# Minibinder replacements against a bacterial histidine triad protein

The target was a bacterial histidine triad nucleotide-binding protein.

Target sequence: MSKQECKYDENCLFCKIVKGAEPCKKVLETKDFLVIHNKYPKAPIHLLVLDKSHNEKKETISGEISGYWDKMIKAAFEAIVALGLDKTGYKIENNGAGYNHFEHEHLHVFGGITESKVKN

Starting binder: GLSYAERFERIKRRRGFRPYRTLDELEAQFLAAKAAGRLSAAEVQFMGEFIMWLQHQDRLRNR

All structures and changes in binding were computed predictions, unconfirmed by measurement.

## Step 1

The binder received Tyr4 to Phe and Glu49 to Asp. Tyr4, in helix 1, had hydrogen-bonded to the backbone of target Gly98 and Asn100 and touched His101. Glu49, in helix 3, had hydrogen-bonded to target His101 and touched Phe102.

The pair was predicted to be beneficial and became the incumbent. Phe4 lay against target Asn100 and His101, and Asp49 against His101. The lost hydrogen bonds were apparently dispensable, though neither replacement could be credited alone.

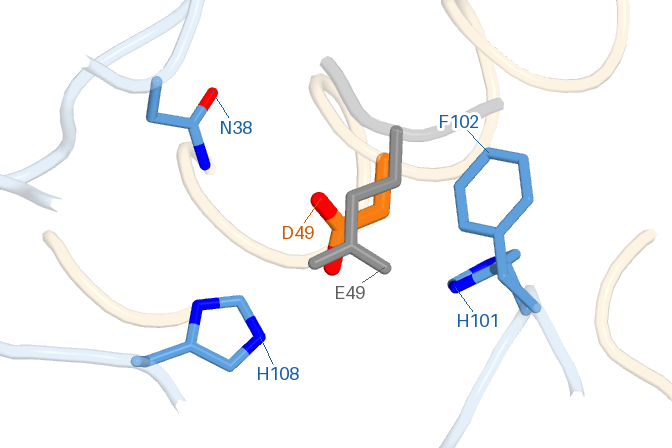
Glu49 to Asp near target His101 and Phe102, with the old side chain gray, the new one orange and target residues blue. Each close-up shows one of several predicted models, with close polar atoms joined by dashes; the text counts only contacts that most of the models share.

## Step 2

Arg10 to Ala, Ala41 to Ser and His56 to Phe came together. Arg10 had no lasting target contact. In helix 3, Ala41 had touched target Lys42, while His56 had hydrogen-bonded to the backbone of target Asn11 and Leu13 and touched Leu13 and Lys16.

Predicted to be beneficial, all three entered the incumbent. Ala10 stayed clear and Ser41 grazed target Lys42, but Phe56 spread across target Asn11, Cys12, Leu13, Lys16 and Glu22. A nonpolar ring may suit that patch, although its contribution was not isolated.

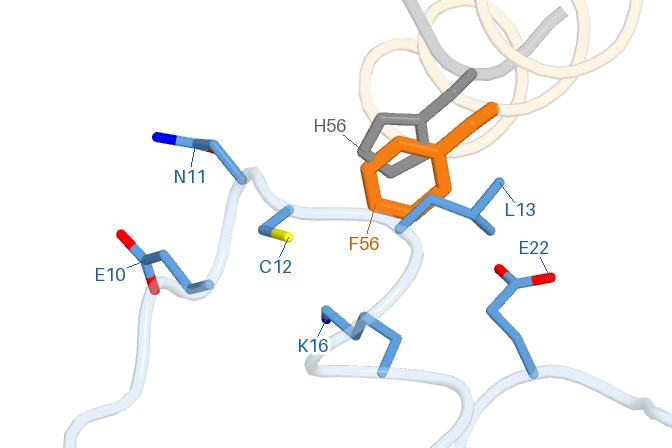
His56 to Phe near target Asn11, Cys12, Leu13, Lys16 and Glu22.

## Step 3

The replacement was Glu27 to Gln, in helix 2. Glu27 had rested against target Tyr40 and hydrogen-bonded to it.

This was predicted to be strongly deleterious and was dropped. No reliable binding arrangement emerged. Glutamine is similar in size but uncharged, suggesting that the carboxylate, a stronger hydrogen-bond acceptor, mattered.

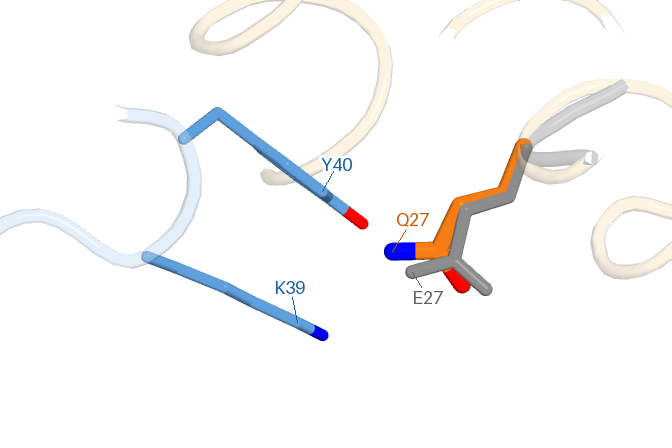
Glu27 to Gln, overlaid on the incumbent's pose, near target Lys39 and Tyr40.

## Step 4

Lys34 to Ile changed a helix 2 residue that had hydrogen-bonded to the backbone of target Pro41.

The predicted effect was neutral, so the incumbent stood. Ile34 made no persistent contact, implying that the bond contributed little here.

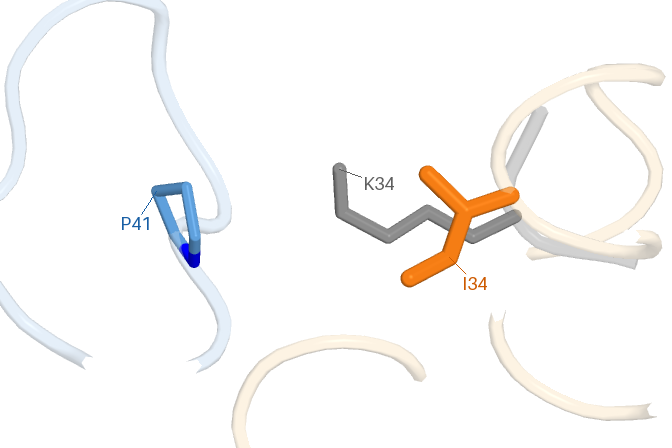
Lys34 to Ile near target Pro41.

## Step 5

Leu31 to Phe accompanied Met52 to His. Leu31, in helix 2, had touched target Tyr40; Met52, in helix 3, had touched target Lys39, Tyr40 and Phe102.

The pair was discarded, having been predicted to be strongly deleterious. The binder could not be placed reliably. Rigid rings may have fitted poorly where flexible, nonpolar chains had been, but either replacement could have been responsible.

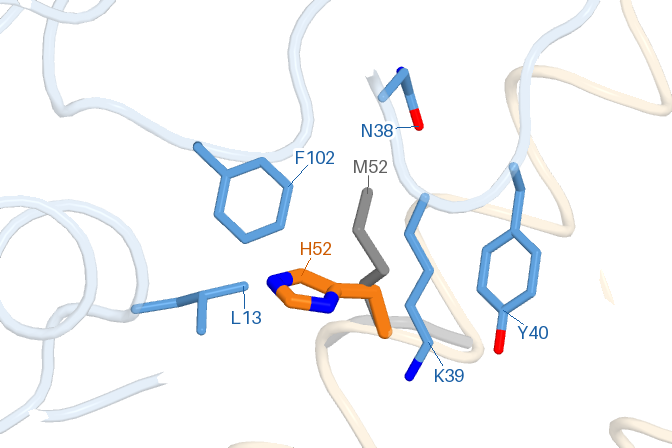
Met52 to His, overlaid on the incumbent's pose, near target Lys39, Tyr40 and Phe102.

## Step 6

Val44 to Ala shortened a helix 3 side chain that had leaned against target Lys42.

It was predicted to be deleterious and was not kept. Ala44 no longer held that contact, probably being too small to cover the lysine's hydrocarbon stem. Other contacts also shifted around target Asn100 and His101.

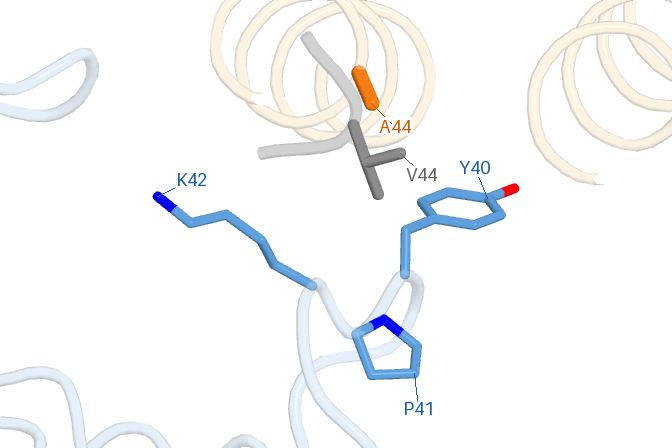
Val44 to Ala near target Tyr40, Pro41 and Lys42.

## Step 7

Phe30 to Val removed a helix 2 ring that had touched target Tyr40.

A neutral prediction left the incumbent unchanged. Val30 and Leu31 both lost touch with target Tyr40. New hydrogen bonds may have compensated: binder Arg7, Ser41 and Gln45 reached target Gly98, Lys42 and His108, respectively.

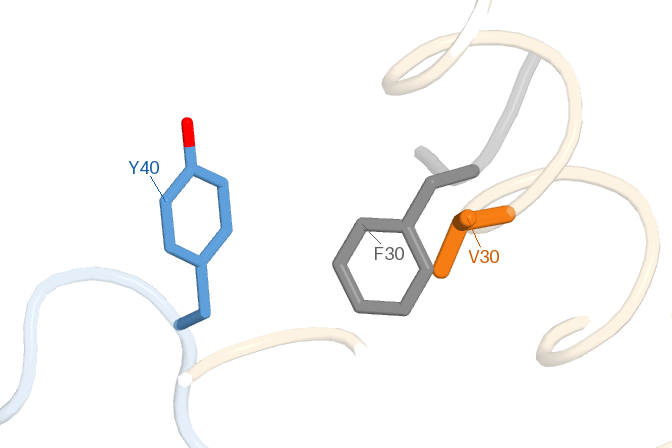
Phe30 to Val near target Tyr40.

## Step 8

Leu31 to Phe returned, with Phe46 to Tyr in helix 3. The old residues had touched target Tyr40 and His101, respectively.

Together they were predicted to be strongly deleterious, and neither was retained. Both rings kept those partners, but binder Met52 and Gln55 lost their hold on target Lys39. Phe31, shared with step 5, may have crowded this region, though it was never tested alone.

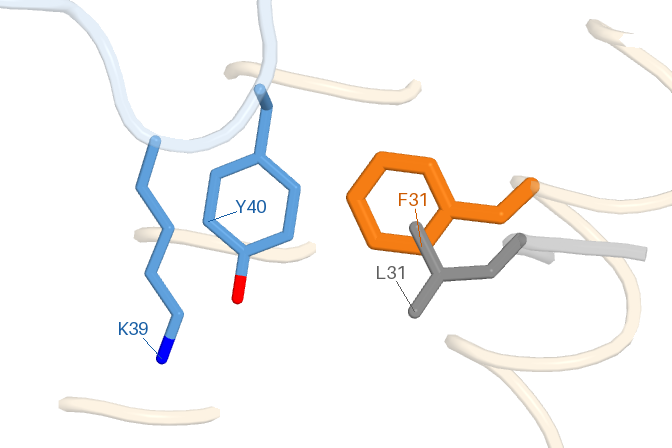
Leu31 to Phe near target Lys39 and Tyr40.

## Step 9

Helix 3 received Gln45 to Phe, Phe46 to Gly and Ile51 to Val. Gln45 had hydrogen-bonded to target Lys42 and Glu93, Phe46 had touched target His101, and Ile51 had touched target Tyr40.

The set was predicted to be deleterious and was abandoned. Phe45 met target Lys42, His46, His101 and His108 without hydrogen bonding, Gly46 only brushed His101, and Val51 stayed against Tyr40. The wider contact may not have repaid the lost polar bonds or glycine's tendency to loosen helices.

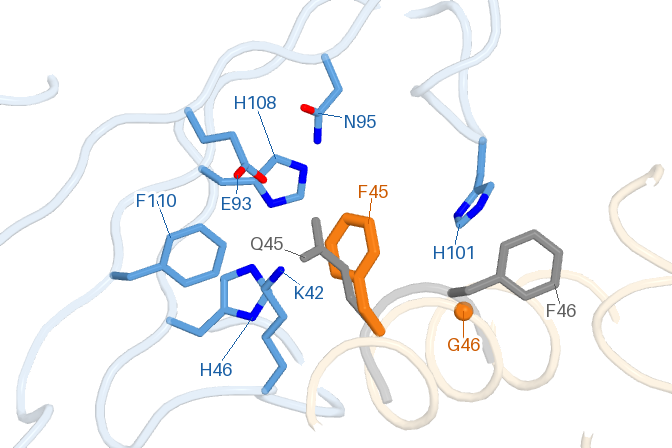
Gln45 to Phe and Phe46 to Gly near target Lys42, Glu93, His101 and His108.

## Step 10

Phe4 to Leu was paired with Lys34 to Leu. Phe4 had touched target Asn100 and His101; Lys34 had bonded to the target Pro41 backbone.

The predicted effect was strongly deleterious, and the incumbent remained. Leu4 kept only target His101, and Leu34 had no stable partner. These small losses did not explain so large a decline, especially given step 4.

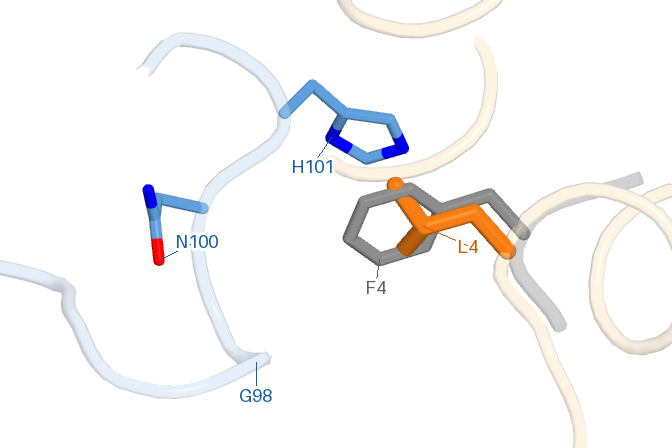
Phe4 to Leu near target Gly98, Asn100 and His101.

## Step 11

Ser41 to Asn enlarged a residue that had only skimmed target Lys42.

This replacement, predicted to be deleterious, was set aside. Asn41 made faint contact with target Lys42, Val118 and Lys119. The position may prefer a small side chain, but the contacts gave no clear cause.

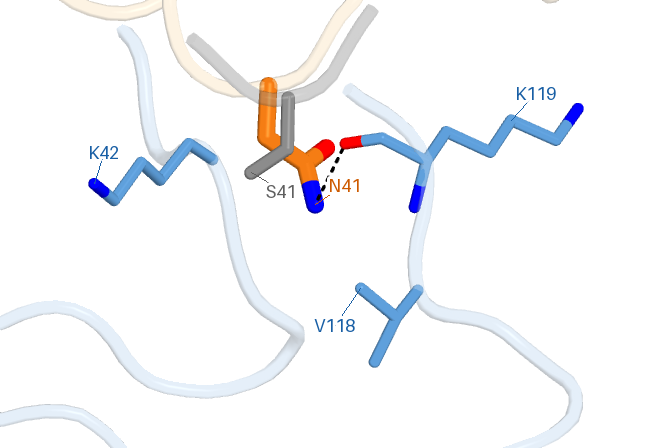
Ser41 to Asn near target Lys42, Val118 and Lys119.

## Step 12

Phe4 to Leu came with Val44 to Ile. Phe4 had met target Asn100 and His101, and Val44 target Lys42.

The combination was predicted to be neutral and was not adopted. Leu4 again touched only target His101, while Ile44 preserved the Lys42 contact. Both seemed tolerable, unless their effects cancelled, so Leu4 alone probably did not explain step 10.

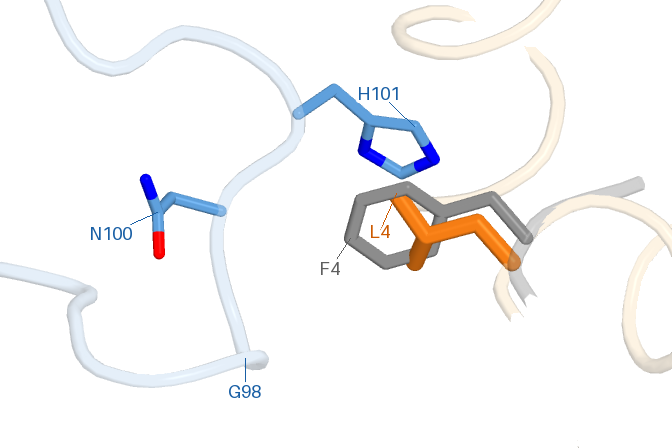
Phe4 to Leu beside target Gly98, Asn100 and His101.

## Step 13

Gln45 to Asn and Phe56 to Leu shrank two helix 3 residues. Gln45 had bonded to target Lys42 and Glu93; Phe56 had covered the target patch around Leu13.

They were predicted to be strongly deleterious and went no further. The modelled placement was uncertain. Asparagine may have lacked reach, or leucine breadth; the effects could not be separated.

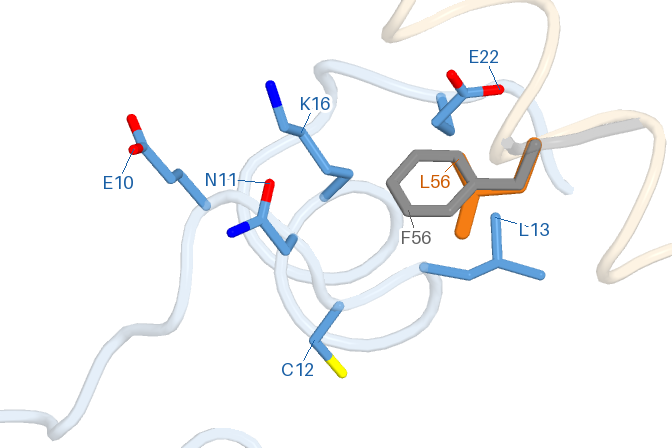
Phe56 to Leu, overlaid on the incumbent's pose, near target Cys12, Leu13, Lys16 and Glu22.

## Step 14

Ser41 to Phe was combined with Arg63 to Lys. Ser41 had grazed target Lys42, while Arg63, at the binder's tail, had no regular partner.

A strongly deleterious prediction kept the incumbent in place. Phe41 touched target Val118, Lys63 stayed free, and binder Gln45 lost its bond to target Glu93. Bulk at position 41 was the likelier cause, consistent with step 11.

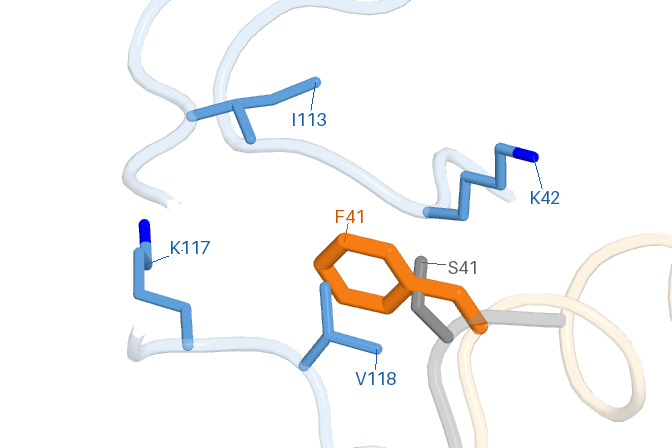
Ser41 to Phe near target Lys42, Lys117 and Val118.

## Step 15

Glu27 to Asp shortened the acid hydrogen-bonded to target Tyr40.

The change was predicted to be neutral and was not carried forward. Asp27 kept both the bond and the close contact. Alongside step 3, this suggested that charge mattered more than length. Binder Gln45 again lost its bond to target Glu93, so that bond was probably not essential.

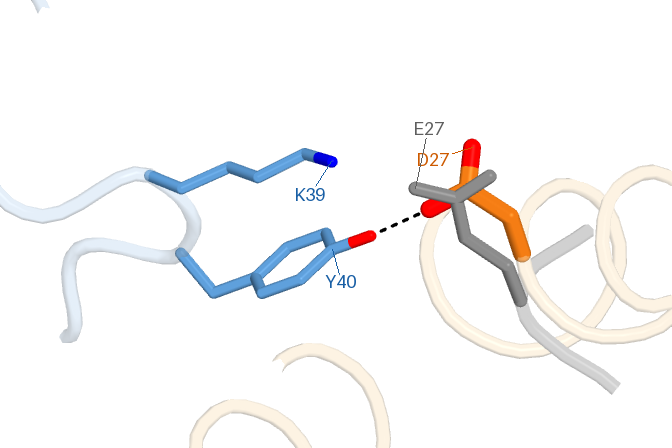
Glu27 to Asp near target Lys39 and Tyr40.

## Step 16

Phe4 to Met, Glu27 to Pro and Phe50 to Tyr were made together. Phe4 and the helix 3 residue Phe50 had both touched target His101, with Phe4 also reaching Asn100. Glu27 had bonded to target Tyr40.

The trio was predicted to be strongly deleterious and was discarded. No dependable complex was modelled. Proline removed the acid and could have distorted helix 2, making it a plausible but unproven cause.

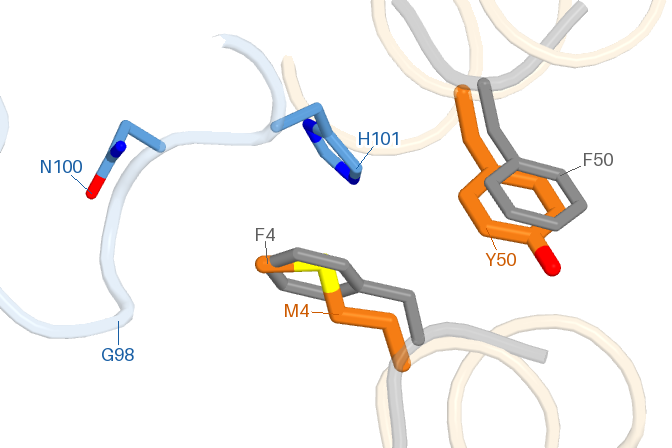
Phe4 to Met and Phe50 to Tyr, overlaid on the incumbent's pose, near target Gly98, Asn100 and His101.

## Step 17

Trp53 to Glu replaced a large helix 3 ring that had rested on target Phe102.

It was predicted to be strongly beneficial and became the incumbent. Glu53 still touched target Phe102, so the contacts did not explain the gain. Tryptophan may have been too bulky there.

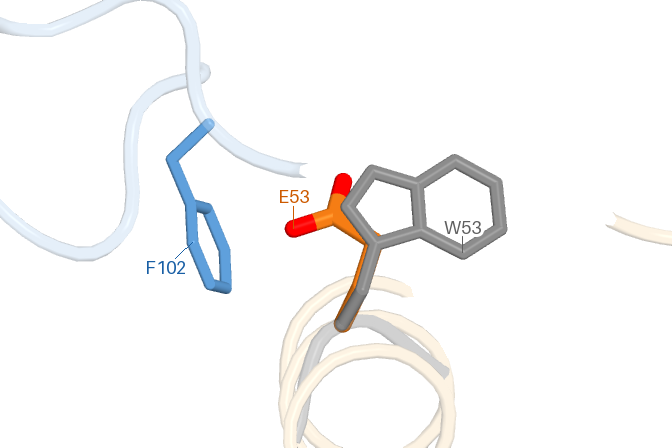
Trp53 to Glu near target Phe102.

## What the predictions favored

The best design came from step 17 and carried Phe4, Ala10, Ser41, Asp49, Glu53 and Phe56. It was predicted to bind far better than the start, with a confidently modelled interface.

Final binder: GLSFAERFEAIKRRRGFRPYRTLDELEAQFLAAKAAGRLSSAEVQFMGDFIMELQFQDRLRNR

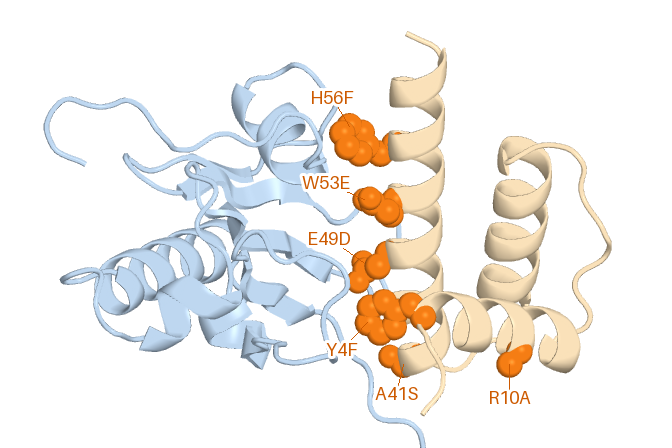
The final complex, with the target pale blue, the binder pale orange and side chains differing from the start as orange spheres.

Around target Tyr40, the predictions favored an acid at binder position 27, supported by nonpolar Leu31, Ile51 and Met52 and hydrogen-bonding Gln55. Binder Phe30 and Lys34 appeared individually replaceable. Beside target Lys42, they favored a branched nonpolar residue at 44 and a small one at 41, with Gln45 bridging to target Glu93.

Target His101 was met by binder Phe4, Phe46, Phe50 and Asp49, while target Phe102 was better served by glutamate than tryptophan at 53. Binder Phe56 covered the target's Leu13 patch, and Arg59 formed a salt bridge with target Glu22. Support for Phe4, Asp49 and Phe56 came only from combined replacements.

The predictions argued against removing the charge at binder position 27, shrinking 44 or enlarging 41 beyond serine and, less certainly, against phenylalanine at 31 or shortening 45 and 56 together.